The target was an ACT domain-containing protein, with the sequence: MIAEMAPVLSRTHYVFAETKDDRLLTRAFDQAFAVIREDEATTLVLPIVGAGKLGIDTKELVEFARIILSVHSDLEGVGLTAAVSTELARCGIACNVIAASRHDHIFVPACAAEEAVERLEQLAKDWGRD

The starting binder was a nanobody (VHH), with the sequence: QVQLQESGGGLVQAGGSLRLSCAASGRTKNFPLMGWFRKAPGKEREFVAAINWYGDKIYYADSVKGRFAFSRDNAKNTVYLQMNSLKPEDTAVYYCVAIRGAKKYSTREEDYNYWGQGTQVTVSS

Structure prediction before any mutation:
């Protein structure tokens, strides 16, 4: 699984916006990459351009890049998320993982995106030697 | 093993200027957010300014807006705080700060994971 991952860097950058506003949630739904409901508020993972068009003030928000793991995700599997997160942590790169039914999506600060892809590609190569 | 090293503090008369620098070193130096806090005697630590990676989004505390200018040079992994029209109230130890995992700016000191040693700025009347 780790040896078969093929990280792909999306060209789109994202923000994690927080809201309690149901009208904004309705307007944002079709543009959001993810919607995460919490007791305190809802998080919208949005393309930064789309967030701007919705009137969200992105000046306060950190810009993230999305790395797509091309290996078929396995929510019942073990070790993939840990290996990826451990490697990025060793490099001092914060990450947020959204595991979907087809792919894992790794969000890293946009300033660290190229380094993150490099490290994940190296991780896959090192594992694949067996 | 990130290290933030401040420089440029000192003694200056009211109305004068100082330029603080903070150089980041260590395993990785790519901070999406860097900033400054200050601690004056008898006061709590106070947010001063924050800057994003690209240097195009900068936030200032109201008490310094218009007088301080924050910038960064990513080739040198260094941020600069130009402090103009200094007042005695600006006397404090200034701390360079950084955070990696934030999704937005914060003015709360507890949200910043990395702190420099501090540099003293003293403004005489």
């Amino acid at each position: 699984m780790i040896a078969e991952m093929a990280p792909v860097l999306s060209r789109t950058h994202y923000v994690f916006a927080e809201t309690k506003d149901d009208r904004l949630l309705t307007r944002a739904f079709d543009q959001a990459f993810a919607v995460i409901r919490e007791d305190e508020a809802t998080t919208l993972v949005l393309p930064i351009v789309g967030a701007g068009k919705l009137g969200i003030d992105t000046k306060e928000l950190v810009e993230f890049a999305r790395i797509i793991l091309s290996v078929h995700s396995d929510l019942e599997g073990v070790g993939l998320t840990a290996a990826v997160s451990t490697e990025l942590a060793r490099c001092g790169i914060a990450c947020n993982v959204i595991a979907a039914s087809r792919h894992d999506h790794i969000f890293v600060p946009a300033c660290a995106a190229e380094e993150a892809v490099e490290r994940l590609e190296q991780l896959a190569k090192d594992w694949g030697r067996d | 093993q990130v290290q933030l090293q401040e420089s440029g503090g000192g003694l200056v008369q009211a109305g004068g200027s100082l330029r603080l620098s903070c150089a980041a070193s260590g395993r990785t130096k790519n901070f999406p957010l860097m900033g400054w806090f200050r601690k004056a005697p008898g006061k709590e630590r106070e947010f001063v300014a924050a800057i994003n990676w690209y240097g195009d989004k900068i936030y200032y505390a109201d008490s310094v807006k218009g007088r301080f200018a924050f910038s960064r040079d990513n080739a040198k992994n260094t941020v600069y705080l130009q402090m103009n029209s200094l007042k005695p109230e600006d006397t404090a130890v200034y701390y360079c700060v950084a955070i990696r995992g934030a999704k937005k700016y914060s003015t709360r000191e507890e949200d910043y994971n990395y702190w420099g040693q501090g540099t003293q700025v003293t403004v005489s009347s």

The site comprised a target stretch from D57 to F64, mixing charged and hydrophobic residues, together with F16 and surfaces around C91, N96 and C111. Numbering is sequential along each chain and follows no antibody scheme. All structures and binding effects described here were inferred by computation rather than observed.

The first swap, Y54E in CDR2, was predicted to weaken binding. The tyrosine had only grazed target H13, E63, A110 and C111, yet with glutamate the binder could not be placed confidently. A negative charge near target E63 may have been repelled.

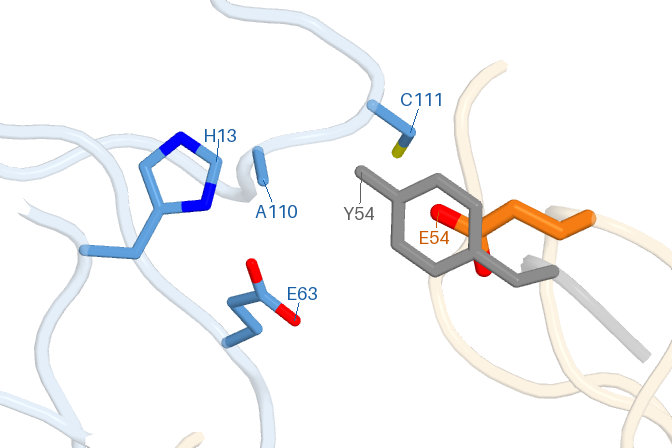
Y54E is shown with the old side chain gray, the new one orange and target H13, E63, A110 and C111 blue. Only one of the repeated predictions is pictured each time, with dashes for its possible hydrogen bonds; the text counts only contacts that most of the models share.

With P32L in CDR1, the complex was expected to form less readily. Proline had nestled against target V62, P109 and C111, whereas leucine gave no reliable pose, perhaps because the space suited only a compact residue.

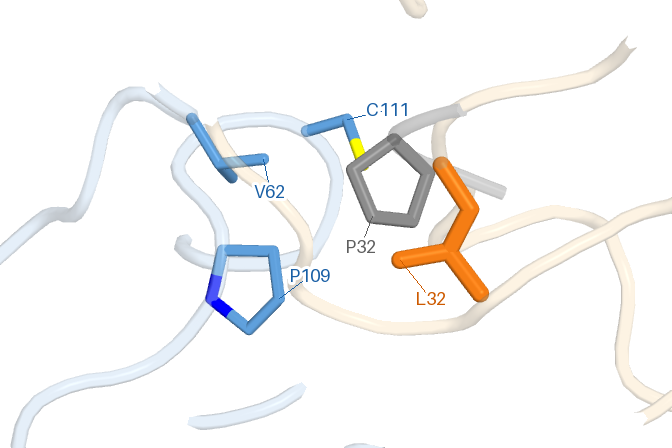
P32L is overlaid on the earlier pose beside target V62, P109 and C111.

A102P in CDR3 was likely a setback. Alanine had brushed target V62 and F64, and proline left the binding mode uncertain. Its ring may have restricted the loop's backbone.

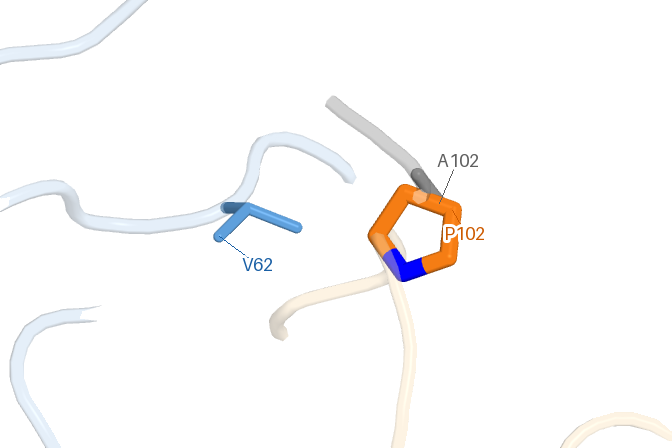
A102P is shown beside target V62.

Together, Y59A and G101T weakened predicted binding. In CDR2, Y59 had hydrogen-bonded to the target's K59 backbone and rested on its E60, while G101 in CDR3 had skimmed target A94. No dependable pose remained, and neither swap could be blamed individually.

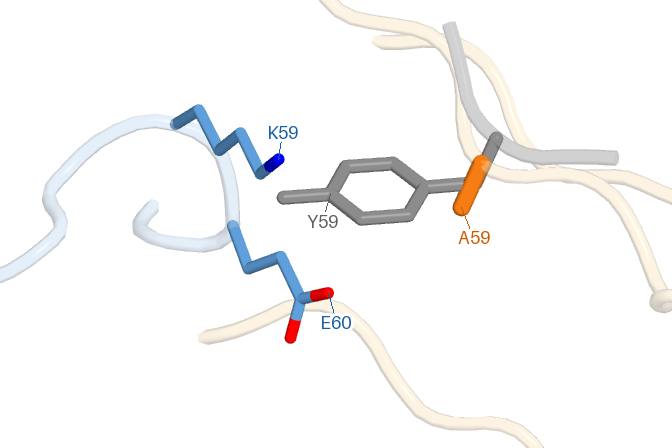
Y59A is shown beside target K59 and E60.

After L33E in CDR1, the complex was predicted to assemble less readily. Leucine had lain against target V62, and the glutamate design had no clear placement. Burying a charge against valine was plausibly costly.

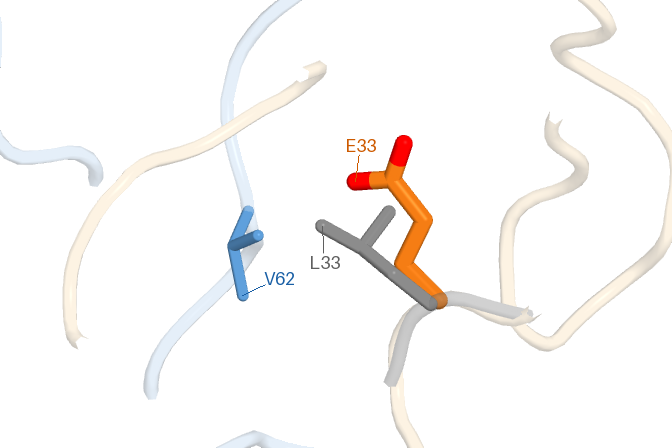
L33E is overlaid on the earlier pose beside target V62.

The CDR1 pair N30R and P32R was probably a step backward, leaving the starting nanobody as the running best. N30 had lightly touched target C111, A112 and E115, next to the patch occupied by binder P32. The arginines yielded no trustworthy pose, consistent with crowding at position 32, although either could have contributed.

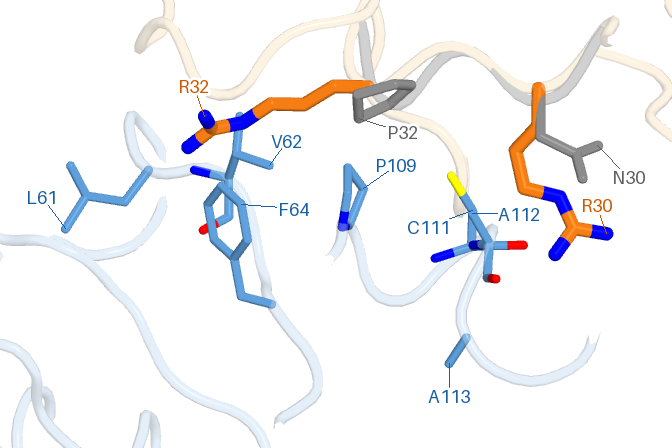
N30R and P32R are overlaid on the earlier pose near target V62, P109, C111 and A112.

Y105L in CDR3 made predicted binding far stronger, and this design became the running best. Both residues lay against target E60 and shared a backbone hydrogen bond with it, so local contacts did not explain the gain. Elsewhere, binder N30 gained a hydrogen bond to the target's C111 backbone, while binder Y59 lost its bond to target K59. Binder R27 left target R90 and C91 and sat near the like-charged target R119.

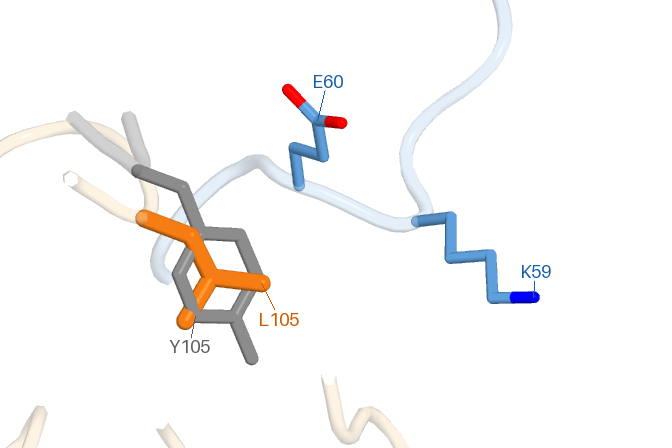
Y105L is shown beside target K59 and E60.

With P32W and K57Q added, the complex was expected to form far less readily. Proline had contacted target P109 and C111, while K57 in CDR2 had hydrogen-bonded to the target's T58 backbone and leaned on its K59. The binder could no longer be positioned reliably. Bulk at position 32 was again a suspect, though not an isolated one.

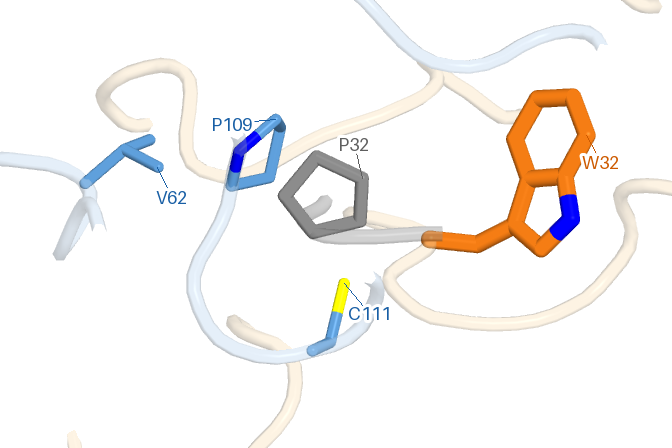
P32W is overlaid on the earlier pose beside target V62, P109 and C111.

N30Y was likely a wash and was not retained. Tyrosine extended the packing from target C111 to A112 and E115, but exchanged the hydrogen bond to the C111 backbone for one to E115. These changes may have offset each other.

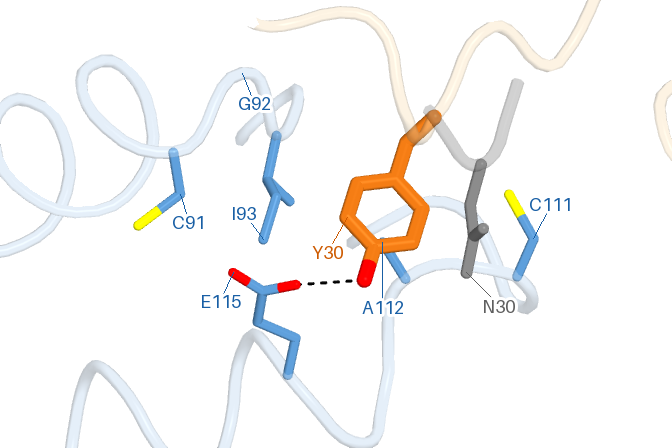
N30Y is shown near target C91, C111, A112 and E115.

W53M in CDR2 made computed binding weaker. Methionine still met target C111, but binder N30 lost its contacts there and binder T28 no longer rested on target C91, although binder Y59 gained hydrogen bonds to the target backbone. The broad tryptophan ring may have helped seat the neighbouring CDR1.

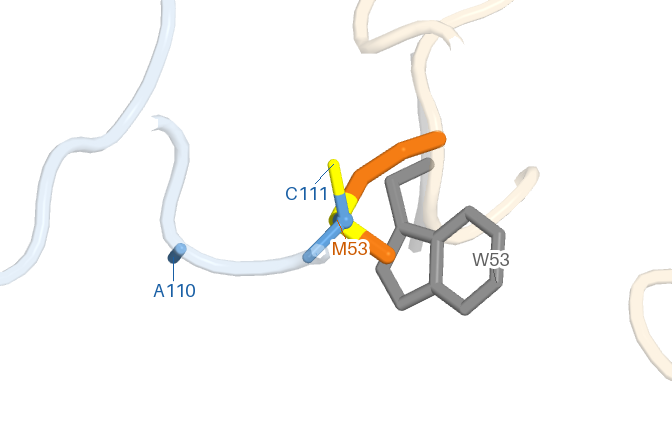
W53M is shown beside target A110 and C111.

With N30Y and K103F combined, the complex was predicted to form more readily, giving a new running best. In CDR3, phenylalanine kept lysine's packing against target F16 and F64 and its backbone hydrogen bond with target V62, while replacing a hydrogen bond to target N96 with packing. Since N30Y alone had made the same contacts to little effect, K103F probably supplied the gain, its ring suiting the two aromatic neighbours. In CDR2, N52 and D56 also gained contacts with target K59, and Y54 a hydrogen bond to target E63.

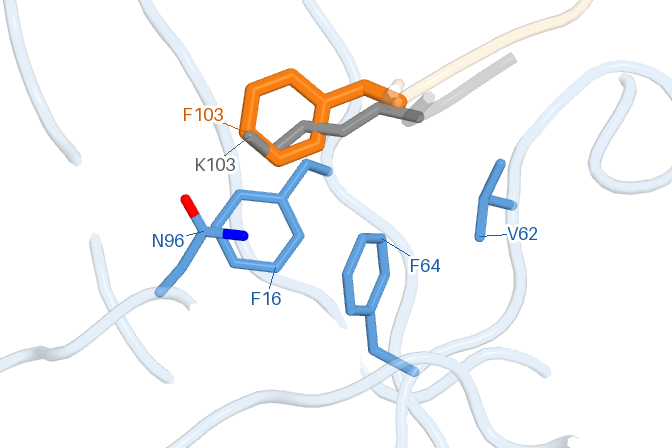
K103F is shown beside target F16, V62, F64 and N96.

A102M was likely a large setback. Like alanine, methionine only skimmed target V62 and F64, so local contacts offered no explanation. Elsewhere, binder N52 and Y54 lost their hydrogen bonds to target K59 and E63, while other contacts appeared, including a salt bridge from binder K29 to target E115. As with proline, the loop may have accommodated the replacement poorly.

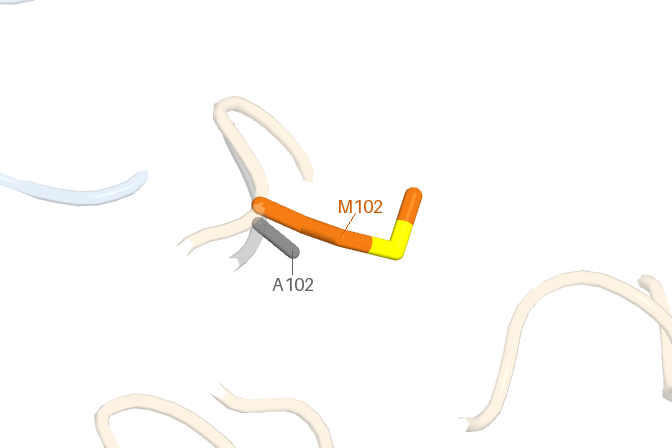
A102M is shown with no target residue close enough to be drawn.

D56E and F103W together made predicted binding far weaker. Aspartate had formed a salt bridge with target K59, and phenylalanine had fitted against target F16, F64 and N96. No convincing pose survived. Both swaps preserved chemical character but added size, suggesting a tight fit at one position or both.

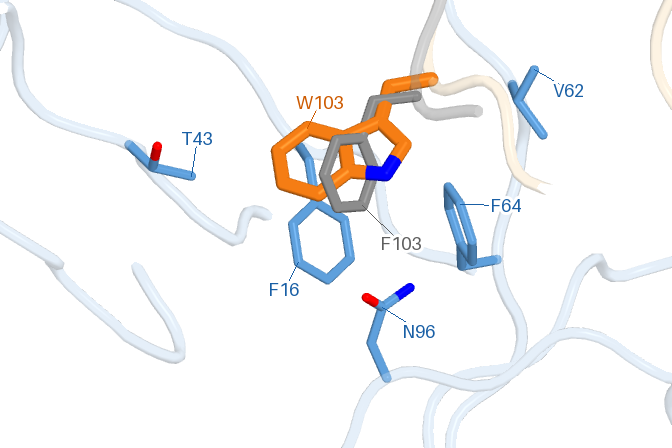
F103W is shown beside target F16, T43, V62, F64 and N96.

After N52F and R100G, the complex was expected to form about as readily, and neither swap was kept. Phenylalanine traded a hydrogen bond to the target's K59 backbone for packing against its E60 and V62. In CDR3, glycine gave up arginine's hydrogen bond and packing with target G92 and only grazed target A94 and P109. Gains and losses may have cancelled, or both swaps may have mattered little.

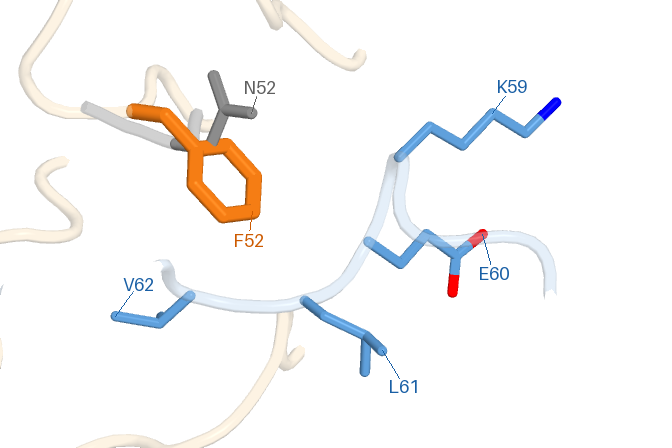
N52F is shown beside target K59, E60, L61 and V62.

Y30K with K104R was likely an improvement, and both entered the running best. Lysine at position 30 kept contact with target C111 but not with A112 or E115. In CDR3, arginine preserved the packing against target L61 and also reached target E60, forming a salt bridge. That charge pairing was a plausible source of the gain, though the swaps were not separated.

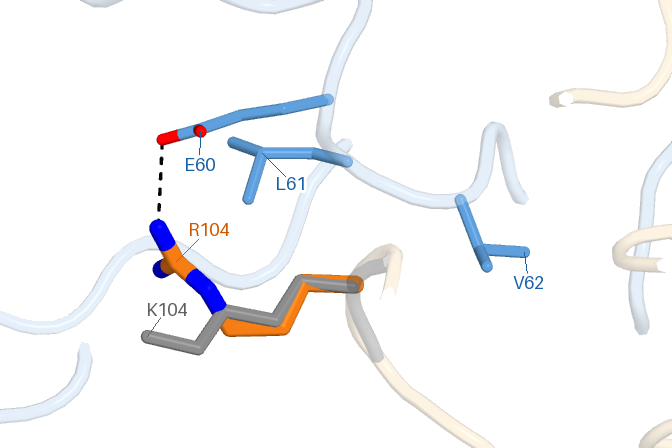
K104R is shown beside target E60, L61 and V62.

Y54R and R104K left predicted binding about the same, so the running best stood. Returning to lysine removed the salt bridge with target E60, while arginine at position 54 replaced tyrosine's hydrogen bond and packing at target E63 with a salt bridge. One charge pair may have compensated for the other, although binder D56 also lost its bridge to target K59.

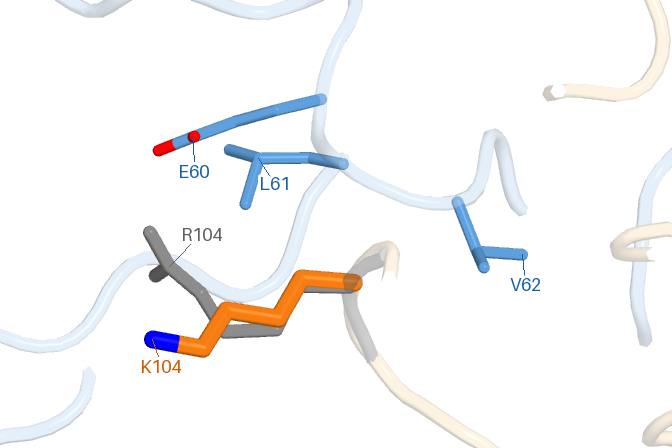
R104K is shown beside target E60, L61 and V62.

With Y54F, the complex was expected to form far less readily. Phenylalanine lay against target E63 and A110 but lacked the hydroxyl that had hydrogen-bonded to E63. Binder N52 and D56 also lost contacts with target K59, as did binder P32 with target V62. Taken with the glutamate and arginine designs, this suggested that position 54 favored a hydrogen-bond donor, although the N52F and R100G design had lost the same bond at no net cost.

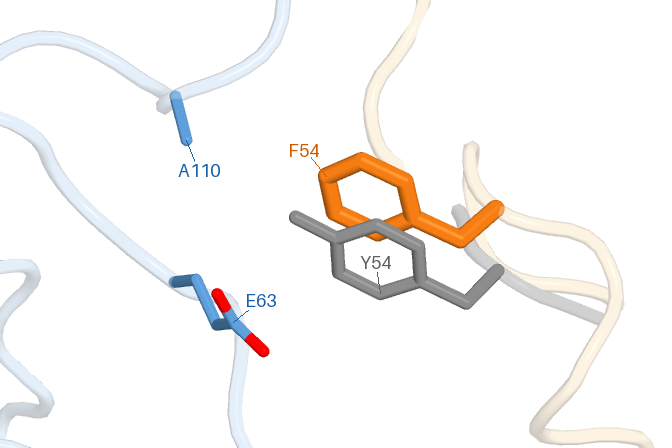
Y54F is shown beside target E63 and A110.

The best design overall carried N30K, K103F, K104R and Y105L and was predicted to bind far better than the starting nanobody. Its sequence was: QVQLQESGGGLVQAGGSLRLSCAASGRTKKFPLMGWFRKAPGKEREFVAAINWYGDKIYYADSVKGRFAFSRDNAKNTVYLQMNSLKPEDTAVYYCVAIRGAFRLSTREEDYNYWGQGTQVTVSS

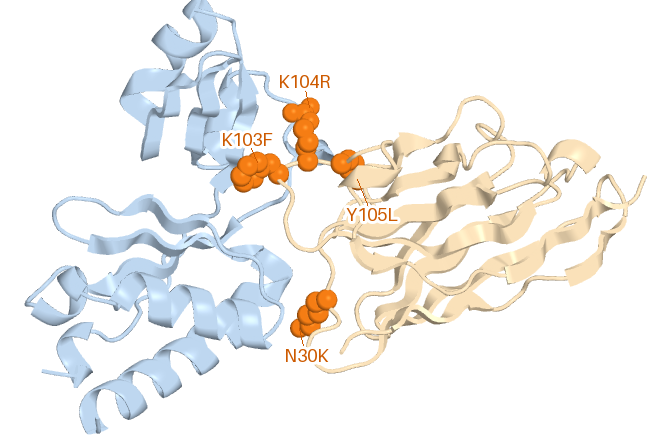
The final complex is shown with the target pale blue, the binder pale orange and the side chains that differ from the start as orange spheres.

Overall, the predictions favored a binder whose CDR3 paired backbone to backbone with target E60 and V62, with phenylalanine at position 103 against target F16 and F64, leucine at 105, and probably arginine at 104 to reach target E60. In CDR1, they favored a compact proline at 32 and a hydrophobic leucine at 33 over target V62, while position 30 accepted asparagine, tyrosine or lysine. In CDR2, they favored tryptophan at 53 against target C111 and a donor such as tyrosine at 54 facing target E63. Binder D56, K57 and Y59 engaged the target's charged D57 to E60 stretch, though none was tested alone. The predictions argued against negative charge at binder positions 33 and 54, extra bulk at 32, proline or methionine in place of alanine at 102, and enlarging 56 and 103 together.